# Fitting a nanobody loop to the helices of a Pseudomonas regulator

The surface this nanobody covers is mostly helical: a patch of leucine, isoleucine and valine side chains, bordered by polar residues and a short loop. It belongs to a transcriptional regulator from Pseudomonas.

Target sequence: MSMAMTSQQQVEYLIGQVNALVGQIKLAKNSKGELGRIQAAEQLGHLRGYLTSLEHGGLILQQDGGRLHAALDRYAHFLKGHA

Starting nanobody: QVQLQESGGGLVQAGGSLRLSCAASGGTLSRYDVAWFRQAPGKAREFAAGINGGDGSTDYEDSVKGRFTISRDNAKNTMYLQMNSLKPEDTAVYYCAASSKLPFDLLGVPRAYKYWGKGTQVTVSS

Computed backbone of the complex, before any changes:
């Protein structure tokens, strides 16, 4: 019996975490709270690692991974305090 | 649970227009993120256009922006892709896809979509 997430479950986890991150970024920008920005940056780092793992495992094609990395880079740019 | 069926593909001369349709059954398209992807021979499937299910925002791949228009007719439970100023490079099998609760930035990621049509061929001759 597998103890690992299925391919579909791993992709769904990534989607859910990206949605959560987008929400965190919006809250951090609106409140200008430093704690919120730090928490969003930490989650962004988590998602970069998770995405890389999915790419290495062949669950996400590299060209699709590139689009996702670009999205995460845009979120990182927003977190640097550009308003 | 939702089934998708594309139609409207065919052969067209460069500069011409086509409108693709994606009829849905077994679910209500207005509740889904929906998109068109295309795949040319020997290439990976790529995003063309999408509609976010929440607010109806649209997104387009740069190579089709200004020429293609994605739309949805909720009464007919059908999504459309209007393709104008077609180029030979647009030759591909076009697929409609649907999923739910996608963040806008992921509309263009094929792996994020759960439901797919069988595709319709578009061939643009010079």
């Amino acid at each position: 019996m597998s103890m690992a997430m299925t391919s579909q479950q791993q992709v769904e986890y990534l989607i859910g975490q990206v949605n959560a991150l987008v929400g965190q970024i919006k809250l951090a920008k609106n409140s200008k709270g430093e704690l919120g920005r730090i928490q969003a940056a930490e989650q962004l780092g988590h998602l970069r690692g998770y995405l890389t793992s999915l790419e290495h495992g062949g669950l996400i094609l590299q060209q699709d991974g590139g689009r996702l990395h670009a999205a995460l880079d845009r979120y990182a740019h927003f977190l640097k305090g550009h308003a | 649970q939702v089934q998708l069926q594309e139609s409207g593909g065919g052969l067209v001369q460069a500069g011409g227009s086509l409108r693709l349709s994606c009829a849905a059954s077994g679910g209500t398209l207005s509740r889904y993120d929906v998109a068109w992807f295309r795949q040319a021979p020997g290439k990976a499937r790529e995003f063309a256009a999408g509609i976010n299910g929440g607010d109806g925002s649209t997104d387009y791949e740069d190579s089709v922006k200004g020429r293609f228009t994605i739309s949805r007719d909720n009464a007919k439970n059908t999504m459309y892709l209007q393709m104008n100023s077609l180029k030979p490079e647009d030759t591909a099998v076009y697929y409609c896809a649907a999923s739910s609760k996608l963040p806008f930035d992921l509309l263009g990621v094929p792996r994020a979509y759960k439901y797919w049509g069988k595709g319709t061929q578009v061939t643009v001759s010079s």

Residues are numbered sequentially along each chain, without an antibody numbering scheme. Every structure here is a model, and every change in binding is predicted rather than measured.

At the start, the binder touches the target through its CDR3 loop. Binder L102, P103, L106 and A112 cover target I15, V18, N19 and L68, while the backbone of K101 hydrogen-bonds to N19. Binder D105 meets target A71, R74 and Y75, V109 lies against D64 and L68, and R111 reaches V11, L59 and I60. Each design adds mutations to the parent, meaning the best design so far, and is compared with it.

## D105E

The D105E variant shows much better predicted binding and becomes the parent. The CDR3 aspartate packs against target A71 and Y75, hydrogen-bonds to Y75 and forms a salt bridge with R74. Glutamate keeps the hydrogen bond, gives up the salt bridge and touches L68, while binder L106 trades target L68 for L14. The extra methylene may let the loop settle more comfortably, though the contacts alone do not explain so large a gain.

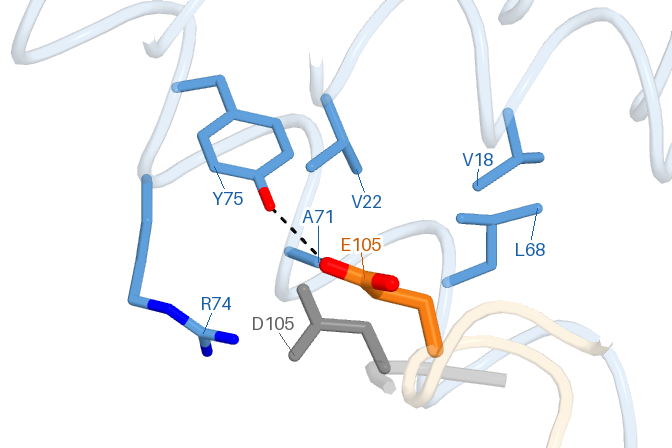
D105E beside target L68, A71, R74 and Y75, with the old side chain in gray, the new one in orange and target residues in blue. Throughout, dashed lines are the polar contacts of just the one model drawn; the text follows the consensus of the predictions, so the two can differ.

## R111G

R111G strongly destabilizes the modelled complex, leaving no reliable pose. In the parent, this CDR3 arginine rests against target L59 and I60. Glycine removes the long side chain, probably costing both hydrophobic contact and backbone stiffness.

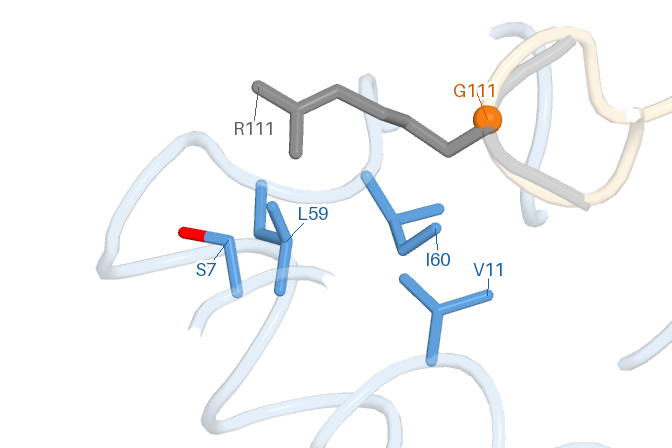
R111G laid onto the parent's pose, near target V11, L59 and I60.

## K101G

With K101G in place, the target is predicted to be engaged better than by the parent, so the mutation is carried forward. Both residues hydrogen-bond to target N19 through the backbone, leaving the gain unexplained by contacts. Glycine may let CDR3 bend more easily here.

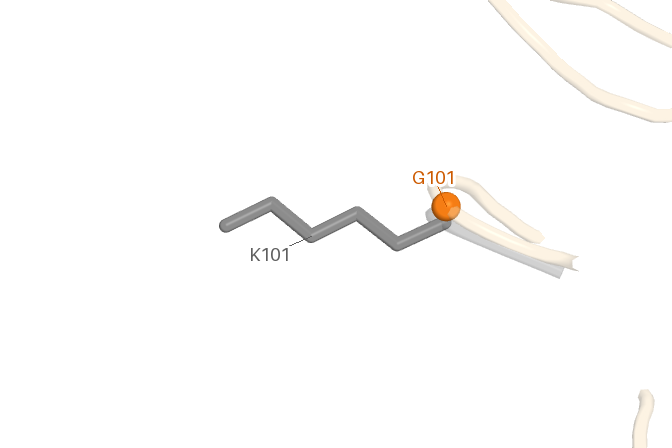
Close-up of K101G, with no target residue near enough to be drawn.

## P110V

P110V on the binder brings predicted binding down, and the parent stays. The CDR3 proline leans on target D64, whereas valine touches target L61 and makes a backbone hydrogen bond to D64. Elsewhere, binder L102 leaves I15, L106 leaves L14, and the salt bridge from binder D59 to target R67 breaks. New contacts with R67 and R74 apparently do not compensate.

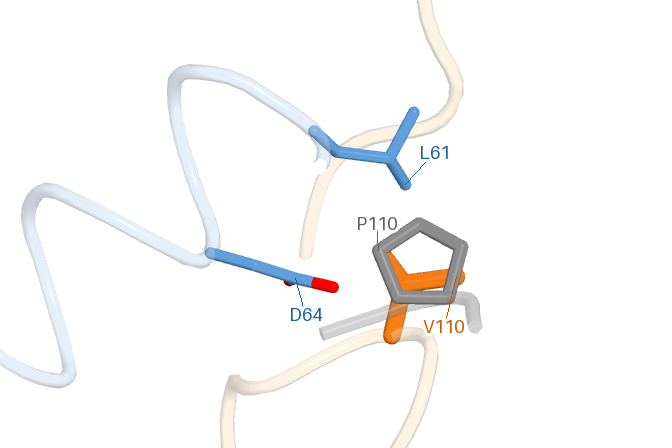
P110V beside target L61 and D64.

## P103N

Introduced into CDR3, P103N gives a predicted affinity that is badly compromised. Proline sits against target V18 and N19. Asparagine hydrogen-bonds to N19 and touches V22, but the pose shifts, separating binder L102 from I15 and breaking the E105 hydrogen bond to Y75. The proline ring probably holds the loop in register, a job that added hydrogen bonds cannot do.

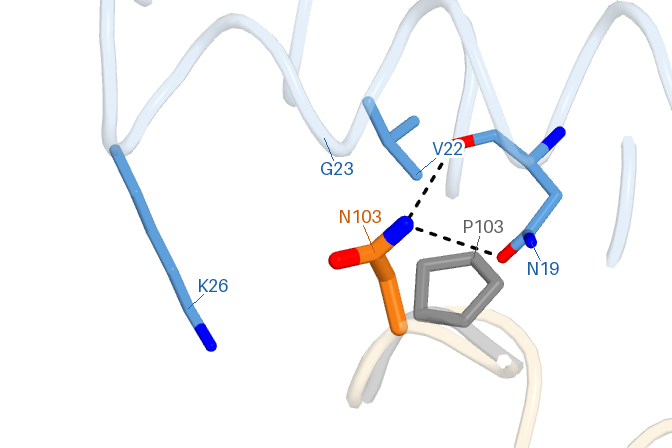
P103N near target N19, V22 and G23, with the old binder laid onto the new pose.

## T28S + P103N + R111G

The T28S + P103N + R111G variant shows far poorer predicted binding, with no dependable pose. Binder T28, in CDR1, has no consistent contact to lose. The other mutations remove side chains facing target V18 and N19, and V11, L59 and I60. Each is already damaging alone, so we learn little about T28S.

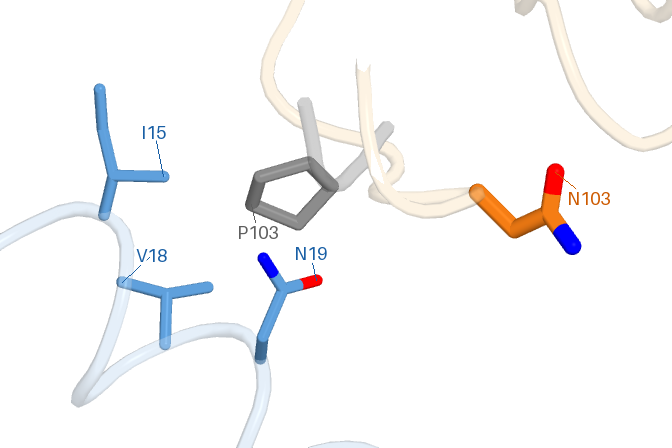
P103N from this variant, laid onto the parent's pose near target I15, V18 and N19.

## P103Y + L106F + R111F

P103Y + L106F + R111F greatly destabilizes the predicted complex, and the pose becomes uncertain. Aromatic rings replace the proline on target V18, the leucine among L14, I15, V18 and L68, and the arginine on V11, L59 and I60. They may be too bulky for this surface, but none can be blamed individually.

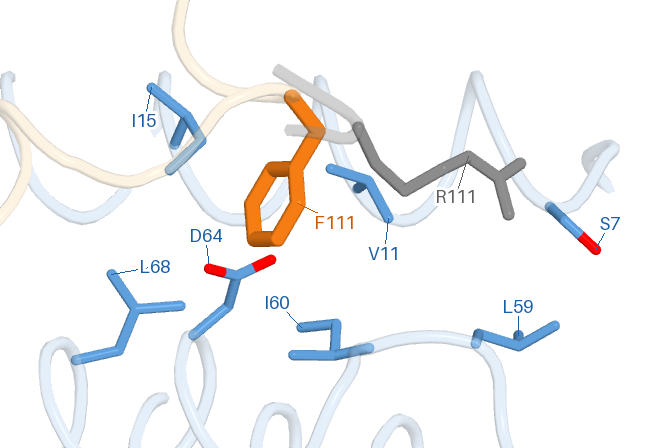
R111F among target V11, I15, L59, I60, D64 and L68.

## D59N + G101W + V109S

With D59N + G101W + V109S in place, modelled engagement is far worse than the parent's, and no convincing pose emerges. In CDR2, D59N removes the charge that pairs with target R67. In CDR3, tryptophan adds bulk beside N19, and serine replaces the valine lying against D64. Any of these could contribute.

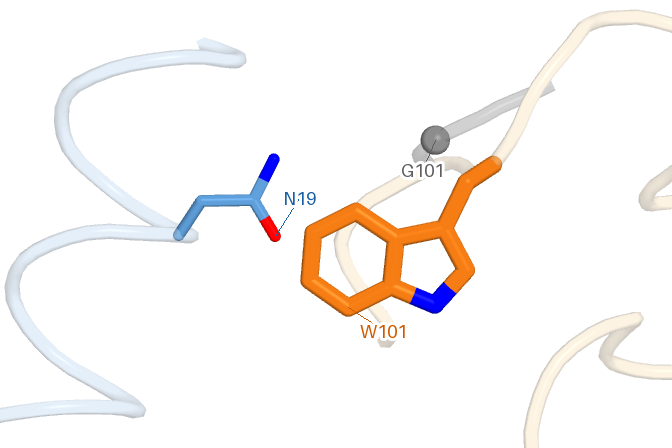
G101W laid onto the parent's pose, next to target N19.

## D59Q + L106M + V109I

D59Q + L106M + V109I takes predicted binding up, and all three mutations pass into the new parent. Binder Q59 replaces the salt bridge to target R67 with a hydrogen bond and packing. Methionine touches the same L14, I15, V18 and L68 as leucine. Isoleucine contacts target I60 instead of D64, while binder R111 lets go of I60. Pairing two isoleucines makes chemical sense, but the credit belongs to the set.

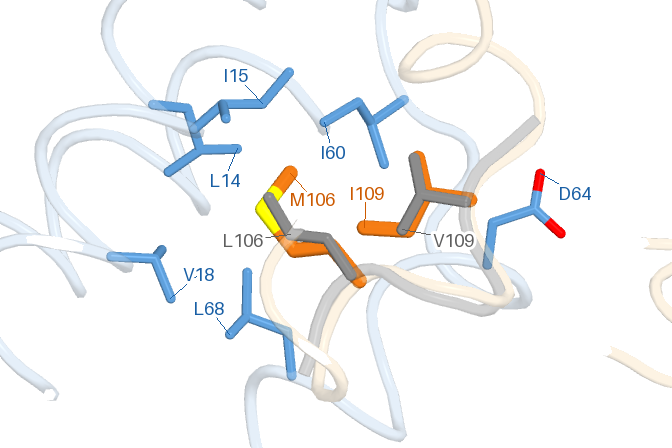
L106M and V109I against target L14, I15, V18, I60, D64 and L68.

## G101D + E105D + G108R

G101D + E105D + G108R gives a sharply reduced predicted affinity. Binder D101 keeps the backbone bond to target N19, and D105 restores the R74 salt bridge while retaining A71 and Y75. R108 only grazes D64, as glycine does, and brings a positive charge near R67. Binder F47 loses R67, I109 loses I60 and P110 loses D64. The set also undoes the favorable D105E, which may account for part of the drop.

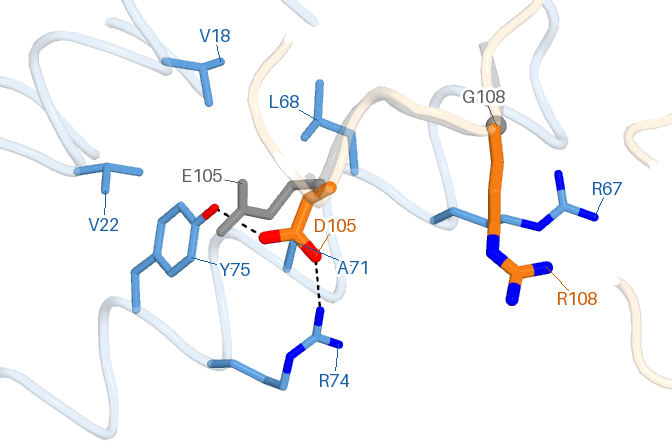
E105D and G108R near target R67, L68, A71, R74 and Y75.

## P103L

The P103L variant shows much poorer predicted binding. Leucine contacts target V22 and Y75 in place of V18 and N19, and the binder shifts. G101 loses its bond to N19 and L102 loses I15, although E105 gains a salt bridge to R74. Hydrophobicity alone does not seem to substitute for proline's shape.

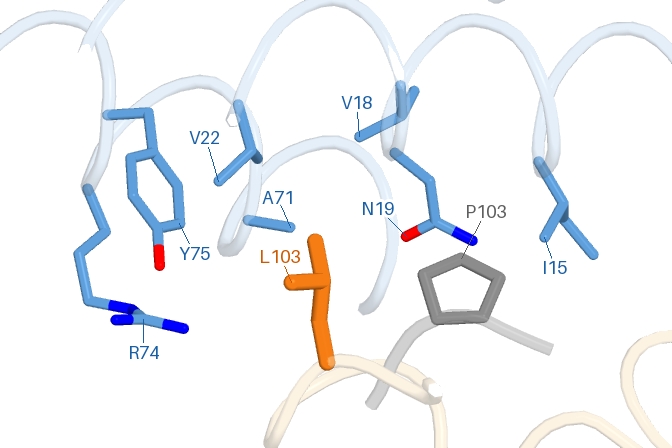
P103L with target V18, N19, V22 and Y75.

## G101D

On its own, G101D severely destabilizes the computed complex. The backbone hydrogen bond to target N19 fades to a glancing contact, and the pose moves, pulling binder L102 off I15 and P103 off V18. E105 again pairs with R74. Since glycine also outperforms lysine, this position may favor backbone freedom over either charge.

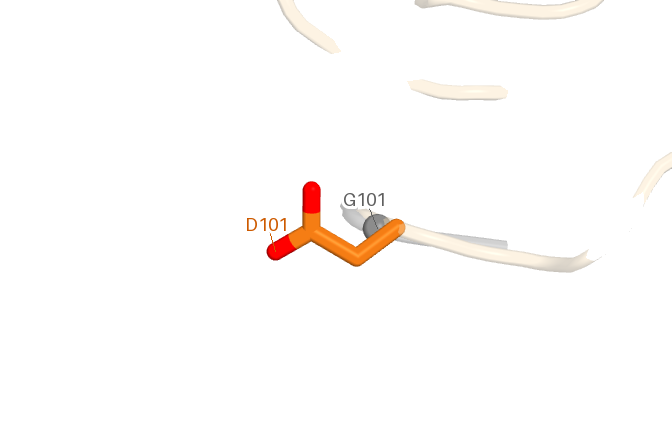
G101D with the old binder laid onto the new pose and no target residue near enough to be drawn.

## G101L + P103S + G108V

With G101L + P103S + G108V in place, the target is predicted to be engaged far less well. Binder L101 and S103 both make backbone hydrogen bonds to target N19, but proline's packing against V18 and N19 is gone. V108 touches R67, which framework F47 no longer does. Replacing two glycines and a proline probably changes the loop's preferred shape, though their effects cannot be separated.

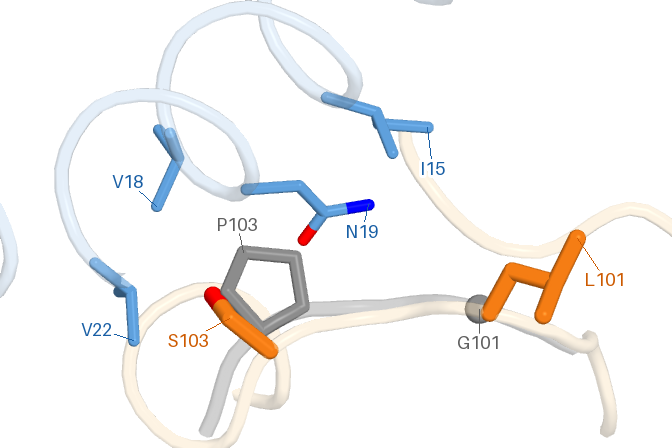
P103S and G101L near target I15, V18, N19 and V22.

## G101A + E105R + P110L

G101A + E105R + P110L sends predicted binding far down, without a trustworthy pose. Alanine restricts the backbone by target N19, and leucine replaces the proline on D64. Arginine replaces the glutamate bonded to Y75 and could be repelled by nearby target R74. Which change matters most is unresolved.

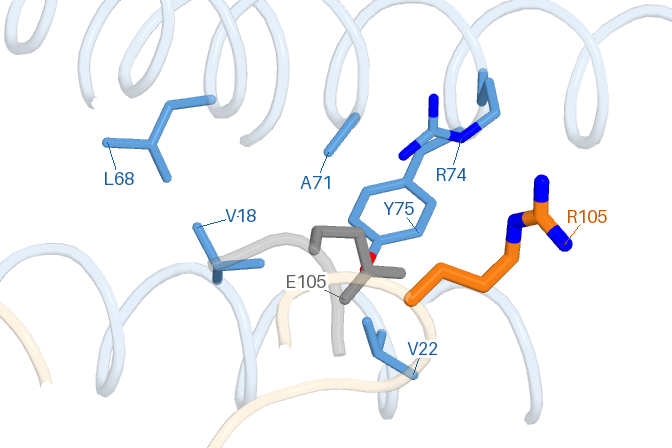
E105R near target L68, A71, R74 and Y75.

## P103S + E105V + M106L

P103S + E105V + M106L yields a heavily compromised predicted affinity. Serine hydrogen-bonds to target N19 and touches V22 rather than V18. Valine packs against A71 and Y75 but cannot keep the side-chain hydrogen bond. Leucine retains I15, V18 and L68 while missing L14, and binder I109 leaves I60. These losses plausibly add up.

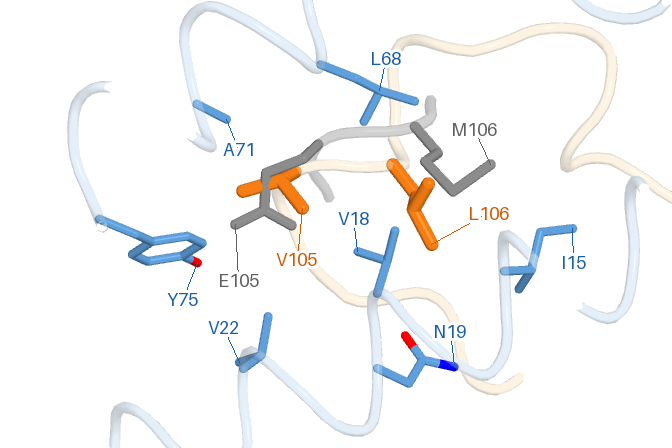
E105V and M106L facing target I15, V18, L68, A71 and Y75.

## K114E

The K114E variant shows poorer predicted binding. This CDR3 lysine only brushes target E12, and glutamate makes no lasting contact. Yet the pose shifts, costing binder G101, L102 and F47 their contacts with target N19, I15 and R67. Repulsion from E12 is a reasonable guess, since charges act at a distance.

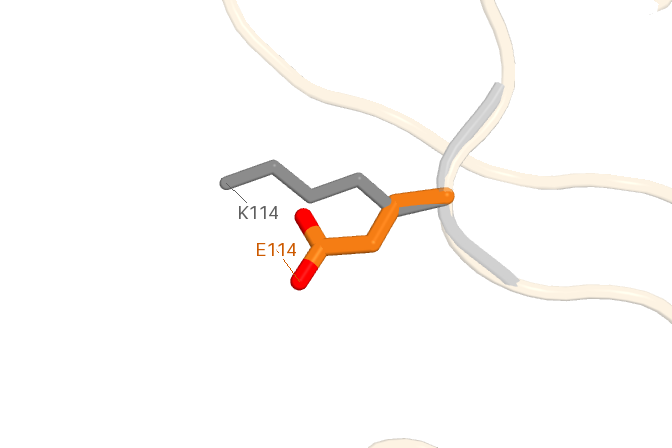
K114E with the old binder laid onto the new pose and no target residue near enough to be drawn.

## P103H

P103H destabilizes the modelled complex by a wide margin. Histidine makes a backbone hydrogen bond to target N19 and lies along N19, V22 and G23, abandoning V18. In the shifted pose, binder L102 loses I15, and E105 exchanges its Y75 bond for an R74 salt bridge. As with asparagine and leucine, the loop seems to slip toward V22 without its proline.

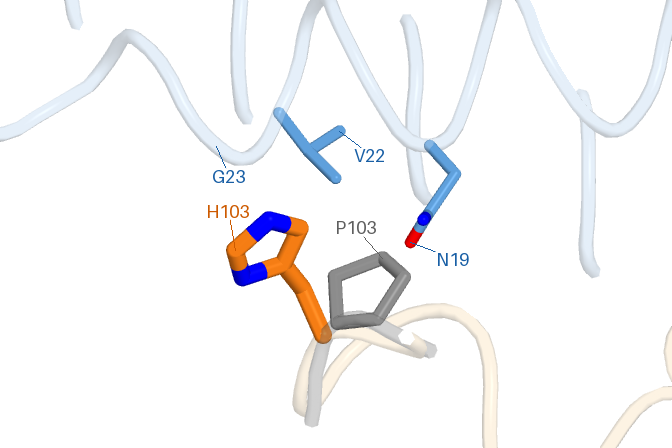
P103H near target N19, V22 and G23, with the old binder laid onto the new pose.

## M106Y

With M106Y in place, predicted engagement is far worse than the parent's, and no pose is credible. Methionine nestles among target L14, I15, V18 and L68. Tyrosine's rigid ring and polar hydroxyl probably fit poorly in a spot that accepts leucine or methionine.

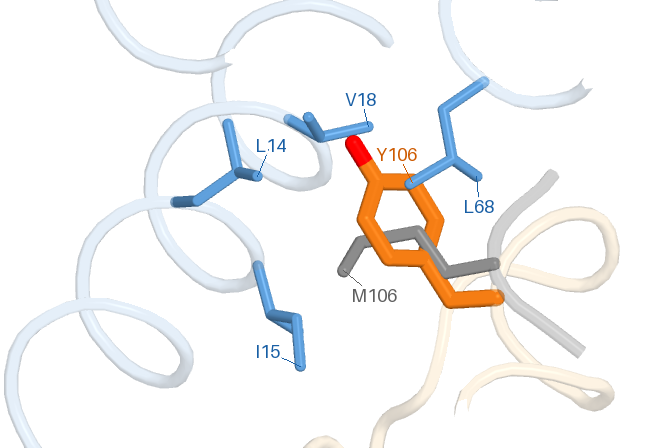
M106Y among target L14, I15, V18 and L68.

## What this target wants from a binder

The best design carries D59Q + K101G + D105E + L106M + V109I. It has a confidently modelled interface and is predicted to bind far better than the starting nanobody.

Its sequence: QVQLQESGGGLVQAGGSLRLSCAASGGTLSRYDVAWFRQAPGKAREFAAGINGGDGSTQYEDSVKGRFTISRDNAKNTMYLQMNSLKPEDTAVYYCAASSGLPFEMLGIPRAYKYWGKGTQVTVSS

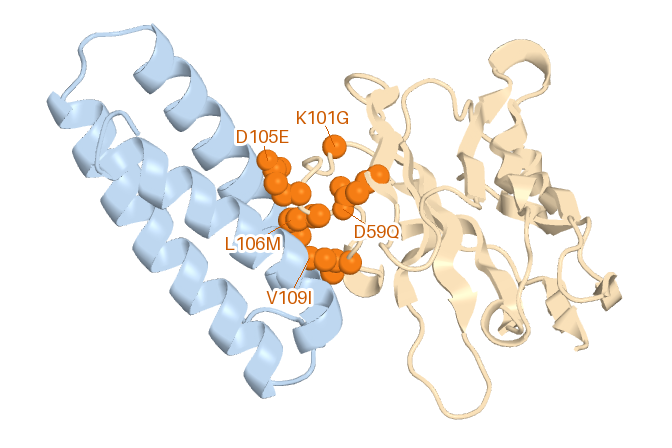
The whole final complex, with the target in pale blue, the binder in pale orange and side chains that differ from the start as orange spheres.

The predictions favor a CDR3 that lays nonaromatic, hydrophobic side chains across target L14, I15, V18 and L68. Binder L102 covers I15, methionine or leucine at 106 fills the middle, and P103 sits on V18 and N19. Beside them, glycine is preferred at 101, bonding to N19 through its backbone, and glutamate at 105, reaching A71 and Y75.

At the other side of the patch, the models favor keeping binder P110 on target D64 and the long R111 side chain on target L59, with I109 against I60. Binder F47, Q59, Y60 and E61 surround target R67, with E61 supplying a salt bridge. The support for Q59, M106 and I109 applies to them as a group.

The predictions argue against replacing either of these prolines, stripping the side chain from 111, putting tyrosine at 106, or placing an acid at 101 or 114. A salt bridge to target R74 is a poor goal in itself, since it recurs in weaker-ranked designs. New polar contacts generally do not pay off in these models when the loop slides off I15 and V18.